# A helical minibinder against a polysaccharide biosynthesis protein

The site studied here, on a polysaccharide biosynthesis protein, posed a problem of mixed chemistry. Its helices presented leucines, isoleucines and aromatic rings alongside positively charged lysines and arginines. A binder had to cover the nonpolar surface while leaving the charged groups either in water or paired with suitable partners.

The target sequence was: MADKKTGRGKDEVKICIACSAGGHLTEIKLLKKIYEKNEHFFLTFKRNNSLSLSKKEKVYFIKDPSRNPLSLLVNIVQSFRILKKENPDYIISNGAGVAIPACYIAKMMGKKVIFIESFCRMEPSLSGKLAHPVSDLFLVQYPQLKESYKKAVYAGSFI

The starting design, a two-helix minibinder of 63 residues, was: MSKKLKKAAKKLAKAFKKLVKAVEKGEEGESKEDIKEAPIEFSSALMEFIEEIEEEEEEEEEQ

The two are predicted to dock like this:
Amino acid sequence: MADKKTGRGKDEVKICIACSAGGHLTEIKLLKKIYEKNEHFFLTFKRNNSLSLSKKEKVYFIKDPSRNPLSLLVNIVQSFRILKKENPDYIISNGAGVAIPACYIAKMMGKKVIFIESFCRMEPSLSGKLAHPVSDLFLVQYPQLKESYKKAVYAGSFI
Amino acid sequence: MSKKLKKAAKKLAKAFKKLVKAVEKGEEGESKEDIKEAPIEFSSALMEFIEEIEEEEEEEEEQ
């Protein structure tokens, strides 16, 4: 017997879009038709295209954790405080390292994590491998990547 | 930064380094056990660090 919930009422969700600036940000903006229908905000680091985006979108700048353990800790504190304040329902990310702590934090807060291997990745990326364990939906753009990721769903080239 | 928070921060940084290493070495077929365990260890260290952050914020609000 299937239990049916009548609580389908919420038409609007809040989405955190977390990614590196530059090419990752350019690619994930192709999902605009999905995220523009919902309340949303971006988590990224400062670069020319993310600064331009911040003029027309809600953008939080977080530290790129790069080579520095202190930068990782700063990134984690920033990401936690922003996710706690905004309380999104979903986090969507295509990488890279700047977004990985936010994915883990969101999962620990009980949020849904959607990760998308970048269009340029015909082989598993480091950020994809790091995010896969906490992803509720893991999208790949090349079918052969399903062999590398047990939970992968082939999304084709619609991004 | 308190001694508890500093210890949690060091543990977290080490767990992240282990996670990155496990993923990189797993590509070369060295340790599949580390690939499964490292995310769990990182998540645990992350939880501890966040808890210490929240405890210190509560103490600051009392003052």
């Amino acid at each position: 017997m299937a239990d049916k919930k009548t609580g389908r009422g919420k038409d609007e969700v809040k989405i955190c879009i977390a990614c590196s600036a530059g090419g990752h940000l350019t690619e994930i903006k192709l999902l605009k038709k999905i995220y523009e229908k919902n309340e949303h905000f971006f988590l990224t680091f400062k670069r020319n295209n993310s600064l331009s985006l911040s003029k027309k979108e809600k953008v939080y700048f977080i530290k790129d954790p790069s080579r520095n353990p202190l930068s990782l800790l700063v990134n984690i504190v920033q990401s936690f405080r922003i996710l706690k304040k905004e309380n999104p329902d979903y986090i969507i990310s295509n990488g890279a390292g700047v977004a990985i702590p936010a994915c883990y934090i969101a999962k620990m807060m009980g949020k849904k994590v959607i990760f998308i291997e970048s269009f340029c990745r015909m082989e598993p990326s480091l950020s994809g491998k790091l995010a896969h364990p906490v992803s509720d939906l893991f999208l790949v753009q090349y079918p052969q990547l399903k062999e590398s990721y047990k939970k992968a769903v082939y999304a084709g080239s619609f991004i | 930064m308190s001694k508890k928070l500093k210890k949690a921060a060091k543990k977290l940084a080490k767990a992240f380094k282990k996670l990155v290493k496990a993923v990189e070495k797993g590509e070369e077929g060295e340790s599949k056990e580390d690939i499964k365990e490292a995310p769990i260890e990182f998540s645990s260290a992350l939880m501890e660090f966040i808890e210490e952050i929240e405890e210190e914020e509560e103490e600051e609000e009392e003052q």

Nothing was measured in a laboratory: the structures and the effects of the edits were all computed predictions. Each design was made from the best design so far and compared with it.

## The first helix near Lys129 and Leu130

The binder edit Val23→Ala ranked higher than the starting design. Valine, in the first helix, had rested against the target's Leu126, Lys129 and Leu130. Alanine gave up Leu126, kept the other two and gained a hydrogen bond from its backbone to Lys129. The smaller side chain may have let the backbone settle closer, and alanine also suits a helix better than valine does. The edit was carried forward.

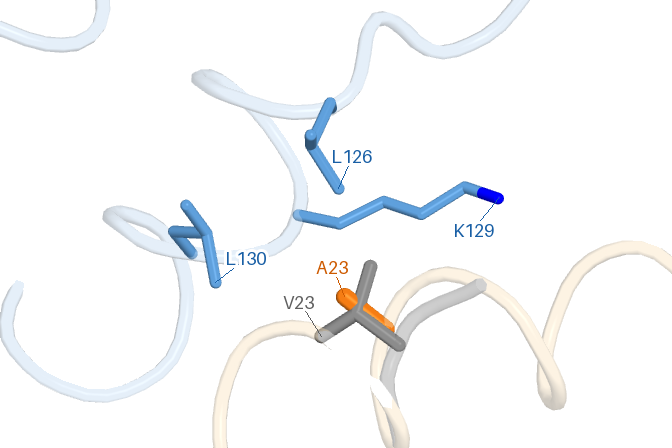
Val23→Ala is shown with the old side chain in gray, the new one in orange and the target's Leu126, Lys129 and Leu130 in blue. The close-ups each come from a single predicted structure, whose polar contacts are dashed; the text goes by what most predictions agree on, which may be fewer bonds.

Val20→Met/Phe42→Ile was predicted to be very harmful. Val20 had touched the target's Leu130, and Phe42, in the second helix, had lain against the target's Tyr104. The variant could not be placed reliably, so its new contacts were unknown. A longer chain at position 20 could have crowded the interface, or the loss of the ring at 42 could have loosened it, but the two effects could not be separated. Neither edit was kept.

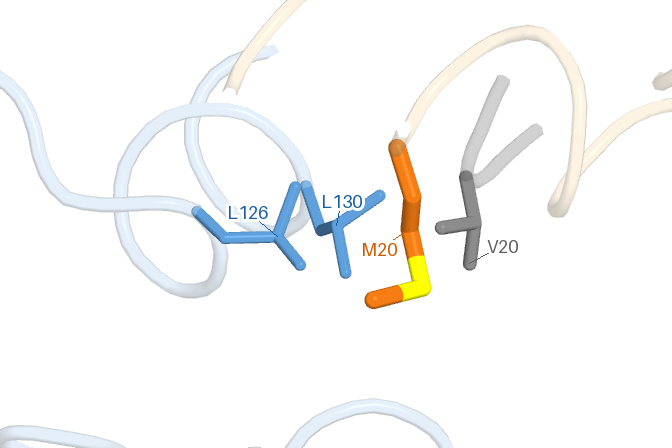
Val20→Met is shown near the target's Leu126 and Leu130, with the variant laid onto the earlier design's pose.

## The second helix against Phe80 and Ile105

With Ile50→Asn, the design ranked far lower and was set aside. Isoleucine had met the target's Phe80 and Ile105, whereas the asparagine variant had no dependable placement. An amide needs hydrogen-bond partners when it leaves water, and these hydrocarbon side chains offered none, which probably explained the penalty.

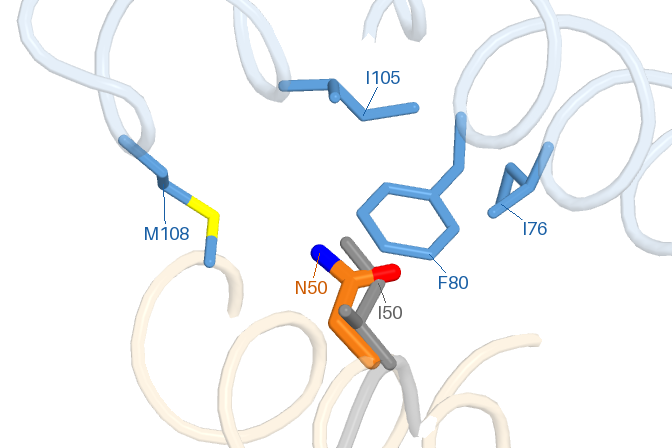
Ile50→Asn is shown among the target's Ile76, Phe80, Ile105 and Met108, with the variant laid onto the earlier design's pose.

Leu46→Ala/Glu57→Lys also ranked far lower. The binder's Leu46 had sat among the target's Ile76, Tyr104, Ile105 and Met108, while Glu57 had formed salt bridges with the target's Arg81 and Lys84. The new complex was too uncertain to interpret. Alanine would be expected to leave a cavity, and lysine to replace attraction with repulsion, so either edit or both could have been responsible. Both were dropped.

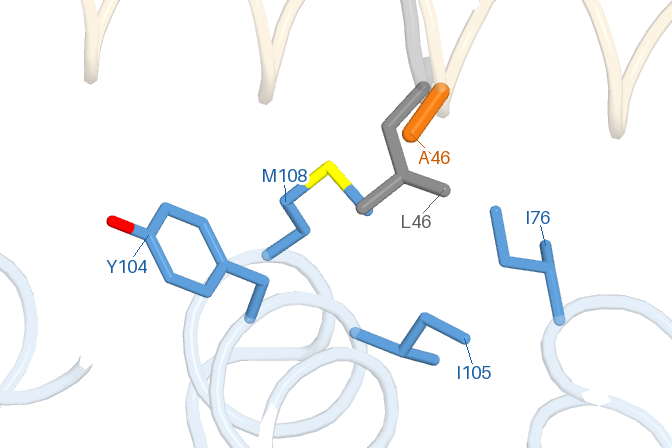
Leu46→Ala is shown with the target's Ile76, Tyr104, Ile105 and Met108.

Made alone, Leu46→Phe was predicted to be strongly harmful. Leucine's contacts with the target's Ile76, Tyr104, Ile105 and Met108 gave way to an unresolved arrangement. Phenylalanine is just as hydrophobic, so the difficulty was more likely its shape: a broad, rigid ring may not fit a hollow that accommodates a branched chain. Leucine was retained.

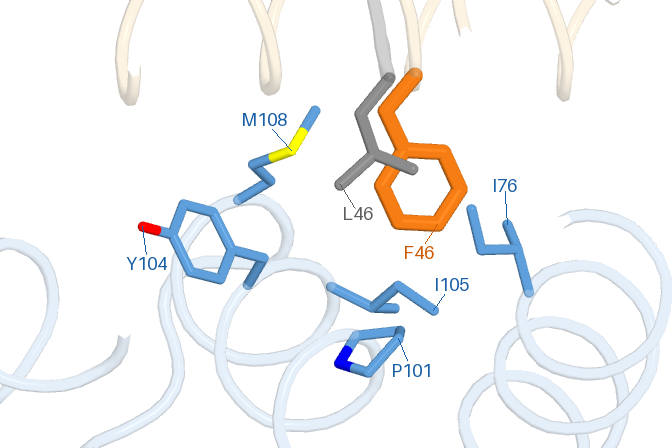
Leu46→Phe is shown with the target's Ile76, Pro101, Tyr104, Ile105 and Met108.

## The flanks and the Leu73 surface

Ala23→Pro ranked far below the best design so far and was not kept. Alanine had touched the target's Lys129 and Leu130 and hydrogen-bonded to Lys129 through its backbone. With proline, the binder's position was left in doubt. Proline lacks an amide hydrogen and tends to bend a helix, so it may have distorted the very stretch of backbone that met the target.

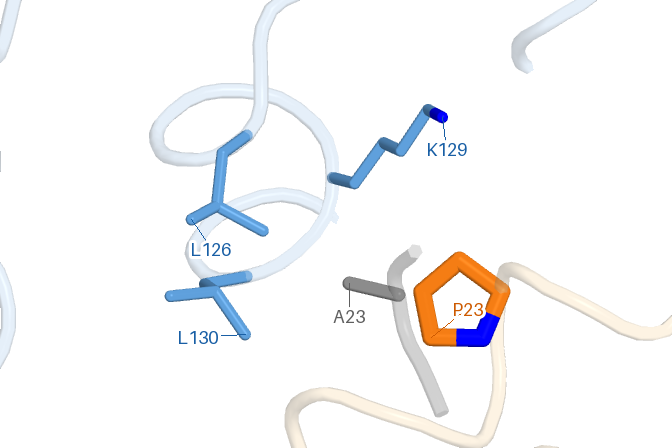
Ala23→Pro is shown beside the target's Leu126, Lys129 and Leu130.

A large predicted harm followed Pro39→Val/Phe49→Asp. In the binder's second helix, Pro39 had touched the target's Pro133, and Phe49 had covered the target's Leu73, Ile76 and Val77. No trustworthy complex emerged for the variant. Putting a carboxylate against that aliphatic surface was a plausible cause, although the valine could not be cleared. Both edits were discarded.

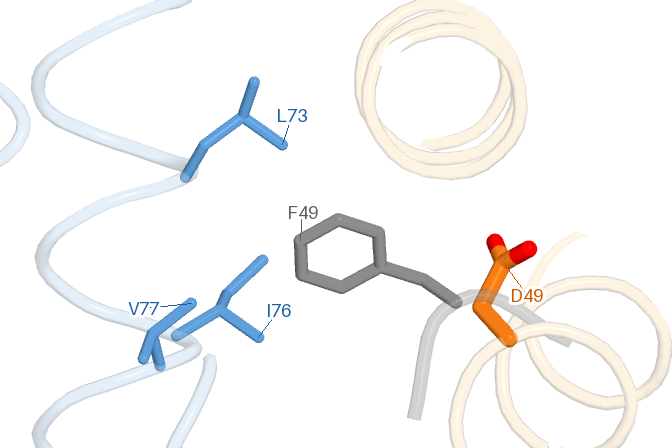
Phe49→Asp is shown facing the target's Leu73, Ile76 and Val77, with the variant laid onto the earlier design's pose.

The design with Glu54→Asp ranked lower. Glutamate had done two jobs, lying against the target's Phe80 and forming a salt bridge with Lys84. Aspartate carries the same charge on a chain one methylene shorter, and it is less favorable in a helix. It may have been unable to reach both partners, though the uncertain structure could not confirm this. Glutamate stayed.

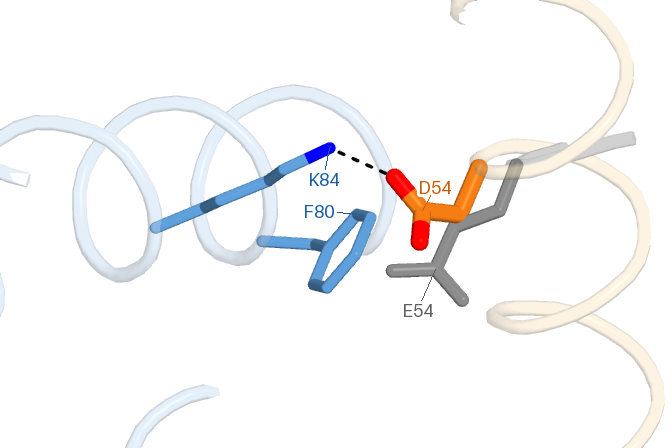
Glu54→Asp is shown with the target's Phe80 and Lys84.

Ala23→Leu was predicted to be harmful and was rejected. Alanine's close approach to the target's Lys129 and Leu130 could no longer be established in the variant. Leucine forms helices readily, so bulk was the likelier problem. Taken with the valine and proline results, this suggested that position 23 needed a residue that was both small and compatible with a regular helix.

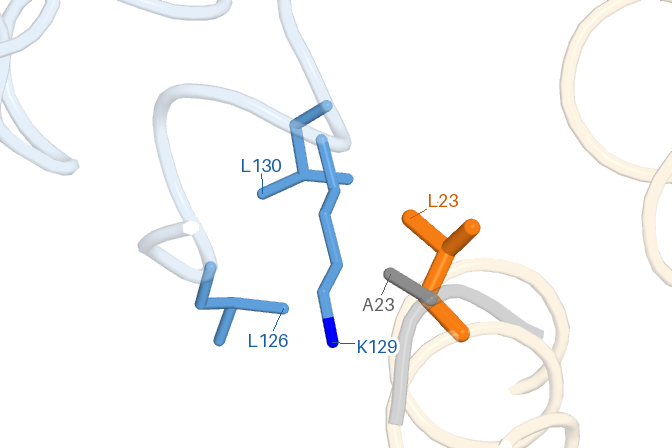
Ala23→Leu is shown beside the target's Leu126, Lys129 and Leu130.

Phe16→Leu ranked lower as well. The ring, in the binder's first helix, had leaned on the target's Leu72, while the leucine variant gave no clear binding geometry. Leucine preserved the nonpolar character but offered less reach and surface, which may have mattered for touching Leu72 or for holding the binder's helices together. Phenylalanine was kept.

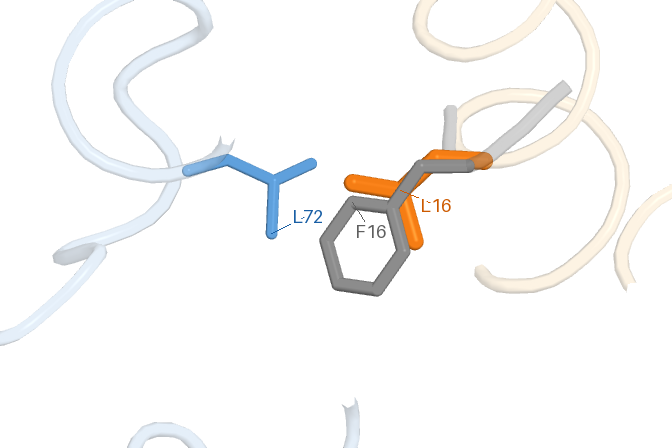
Phe16→Leu is shown next to the target's Leu72.

For Phe49→Tyr, the predicted effect was harmful. Phenylalanine had spanned the target's Leu73, Ile76 and Val77, and where tyrosine would sit remained unclear. The only addition was a hydroxyl, which would need extra room and would find no partner among those side chains. A preference for a wholly nonpolar group would also fit the earlier design containing Asp49. The edit was not adopted.

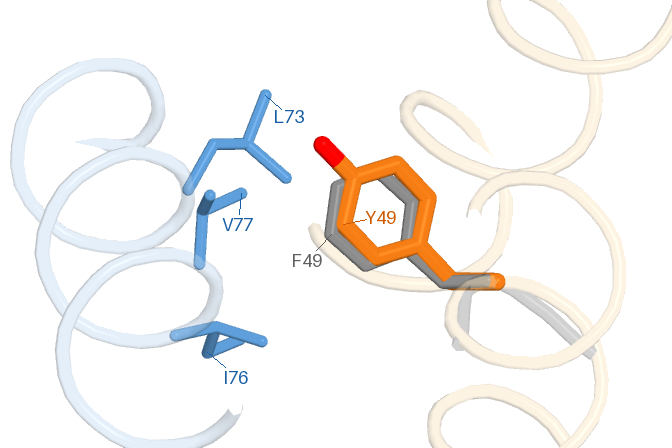
Phe49→Tyr is shown facing the target's Leu73, Ile76 and Val77.

Ala9→Leu sent the design far down the ranking. Alanine, early in the binder's first helix, had touched the target's Leu73, but the leucine variant could not be positioned with any assurance. Although two leucines are chemically compatible, a gap already filled by a methyl group probably had no room for the larger chain. Alanine remained.

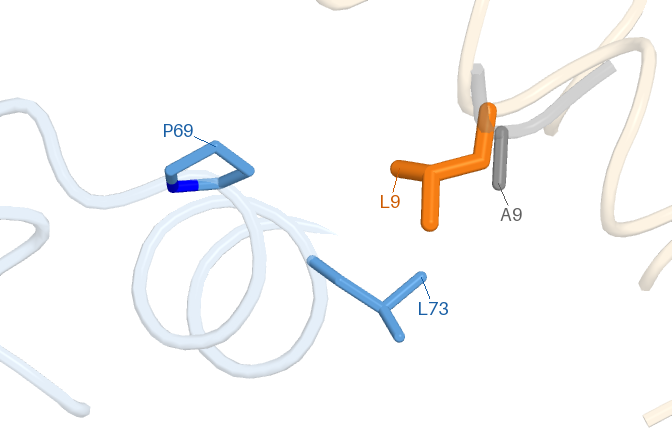
Ala9→Leu is shown near the target's Pro69 and Leu73.

## Around Phe80, Pro69 and Tyr104

Lys17→Tyr/Ile50→Leu ranked higher and became the best design so far. Neither lysine nor tyrosine at position 17, in the first helix, made a persistent contact with the target. At position 50, isoleucine had touched the target's Phe80 and Ile105, whereas leucine held only Phe80. These contacts did not explain the gain, and neither edit could be credited alone. Unlike the earlier asparagine, leucine did keep position 50 nonpolar.

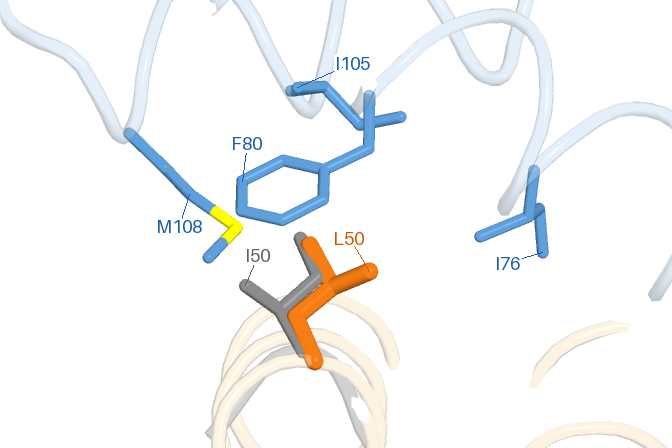
Ile50→Leu is shown among the target's Ile76, Phe80, Ile105 and Met108.

Phe42→Met was predicted to be very harmful and was not carried forward. Both the old and the new side chain lay against the target's Tyr104, so no lost partner accounted for the drop. A rigid ring may have supported the tyrosine, or the binder's own core, better than a flexible chain could. That reading also fitted the earlier paired design in which isoleucine replaced this ring.

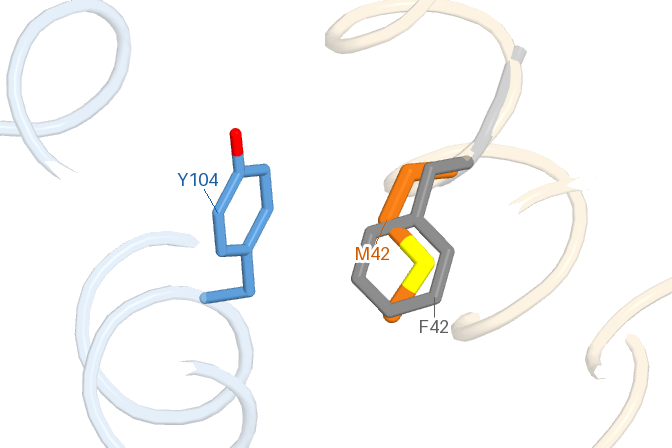
Phe42→Met is shown against the target's Tyr104.

Ala13→Val was predicted to be helpful. Alanine, in the first helix, had only grazed the target's Pro69, while valine made firm contact with both Pro69 and Leu73. The neighboring binder residue Leu12 lost its own contact with Leu73. The added methyl groups appeared to fill spare space, in contrast to the crowding inferred one helical turn away at position 9. Valine was retained.

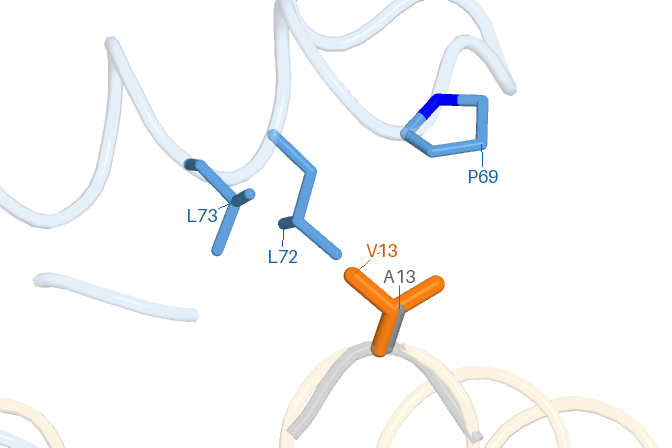
Ala13→Val is shown with the target's Pro69, Leu72 and Leu73.

Lys32→Met was predicted to be harmless, leaving the rank about the same. Neither side chain, near the beginning of the second helix, engaged the target consistently, which probably explained why removing the charge mattered so little. The best design so far kept its lysine.

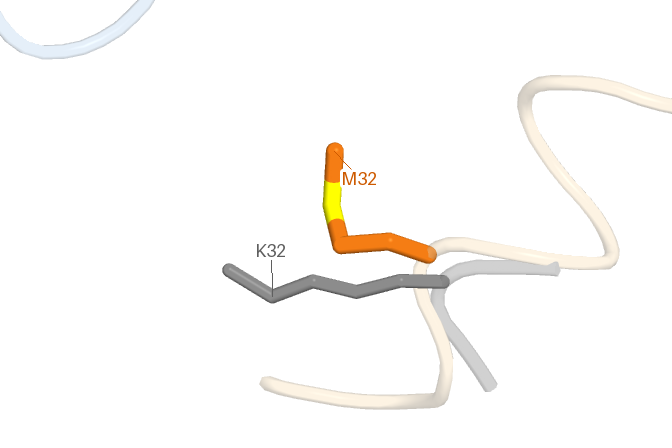
Lys32→Met is shown with no target residue close enough to be drawn.

The design carrying Pro39→Ser ranked higher and was adopted. Proline had touched the target's Pro133, and serine kept that contact while adding Tyr104. Elsewhere, the binder's Tyr17 now met the target's Arg67, and its Lys32 touched Ser148 and hydrogen-bonded to the backbone of Glu147. The binder's Ile53 lost contact with Val77. Such scattered changes suggested that removing proline let the second helix relax and the binder reseat itself. Valine at 39 had been tried only alongside Asp49, so it neither supported nor excluded this explanation.

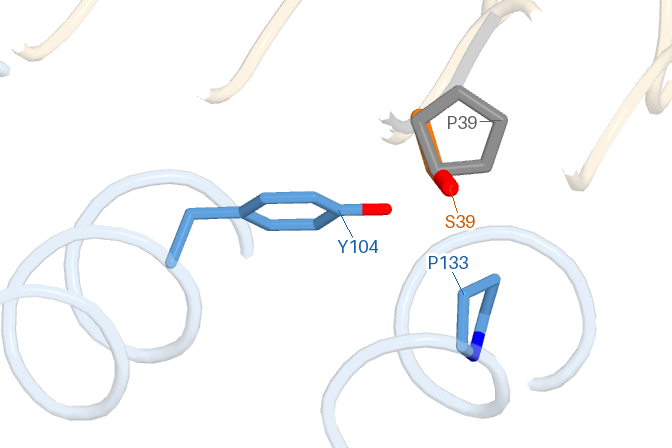
Pro39→Ser is shown with the target's Tyr104 and Pro133.

## The assembled interface

The best design overall combined Ala13→Val/Lys17→Tyr/Val23→Ala/Pro39→Ser/Ile50→Leu. It ranked far higher than the start, and its interface was predicted with confidence.

Its sequence was: MSKKLKKAAKKLVKAFYKLVKAAEKGEEGESKEDIKEASIEFSSALMEFLEEIEEEEEEEEEQ

In this complex, the binder's Tyr17 lay against the target's Arg67 and Pro69 and hydrogen-bonded to the backbones of Arg67 and Asn68. The binder's Glu24 formed a salt bridge with Arg67, and its Leu50 reached Ile105 and Met108 as well as Phe80.

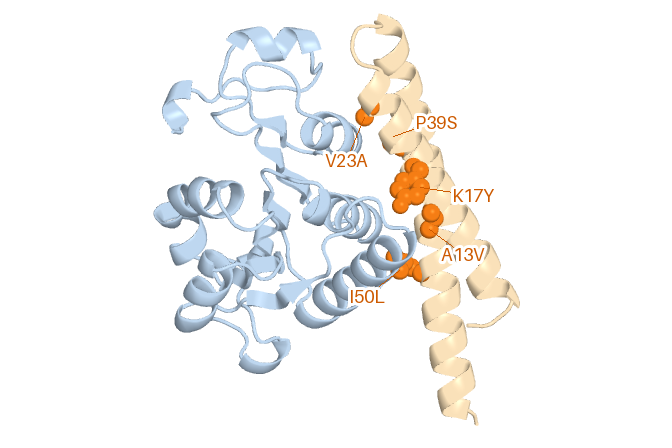
The final complex is shown with the target in pale blue, the binder in pale orange and the side chains that differ from the start as orange spheres.

## What the target wanted from a binder

The predictions favored a nonpolar center fitted closely by shape. On the binder's second helix, this meant phenylalanine at 42 against Tyr104, leucine at 46 among Ile76, Tyr104 and Ile105, phenylalanine at 49 over Leu73, Ile76 and Val77, and an aliphatic residue at 50 against Phe80. On the first helix, they favored alanine at 9, valine at 13 and phenylalanine at 16 facing Pro69, Leu72 and Leu73, with alanine at 23 beside Lys129.

At the edges, serine was preferred to proline at binder position 39, and glutamate to aspartate at 54 opposite the target's Lys84. The modelled salt bridge from Glu57 to Arg81 and the loop contacts of Tyr17 were also part of the best interface, although neither residue was tested alone.

The predictions argued against extra bulk at binder positions 9, 23 and 46, proline at 23, polar groups at 49 and 50, and the loss of the rings at 16 and 42. Hydrophobicity alone did not earn a higher rank: the favored side chains also appeared to match the space available.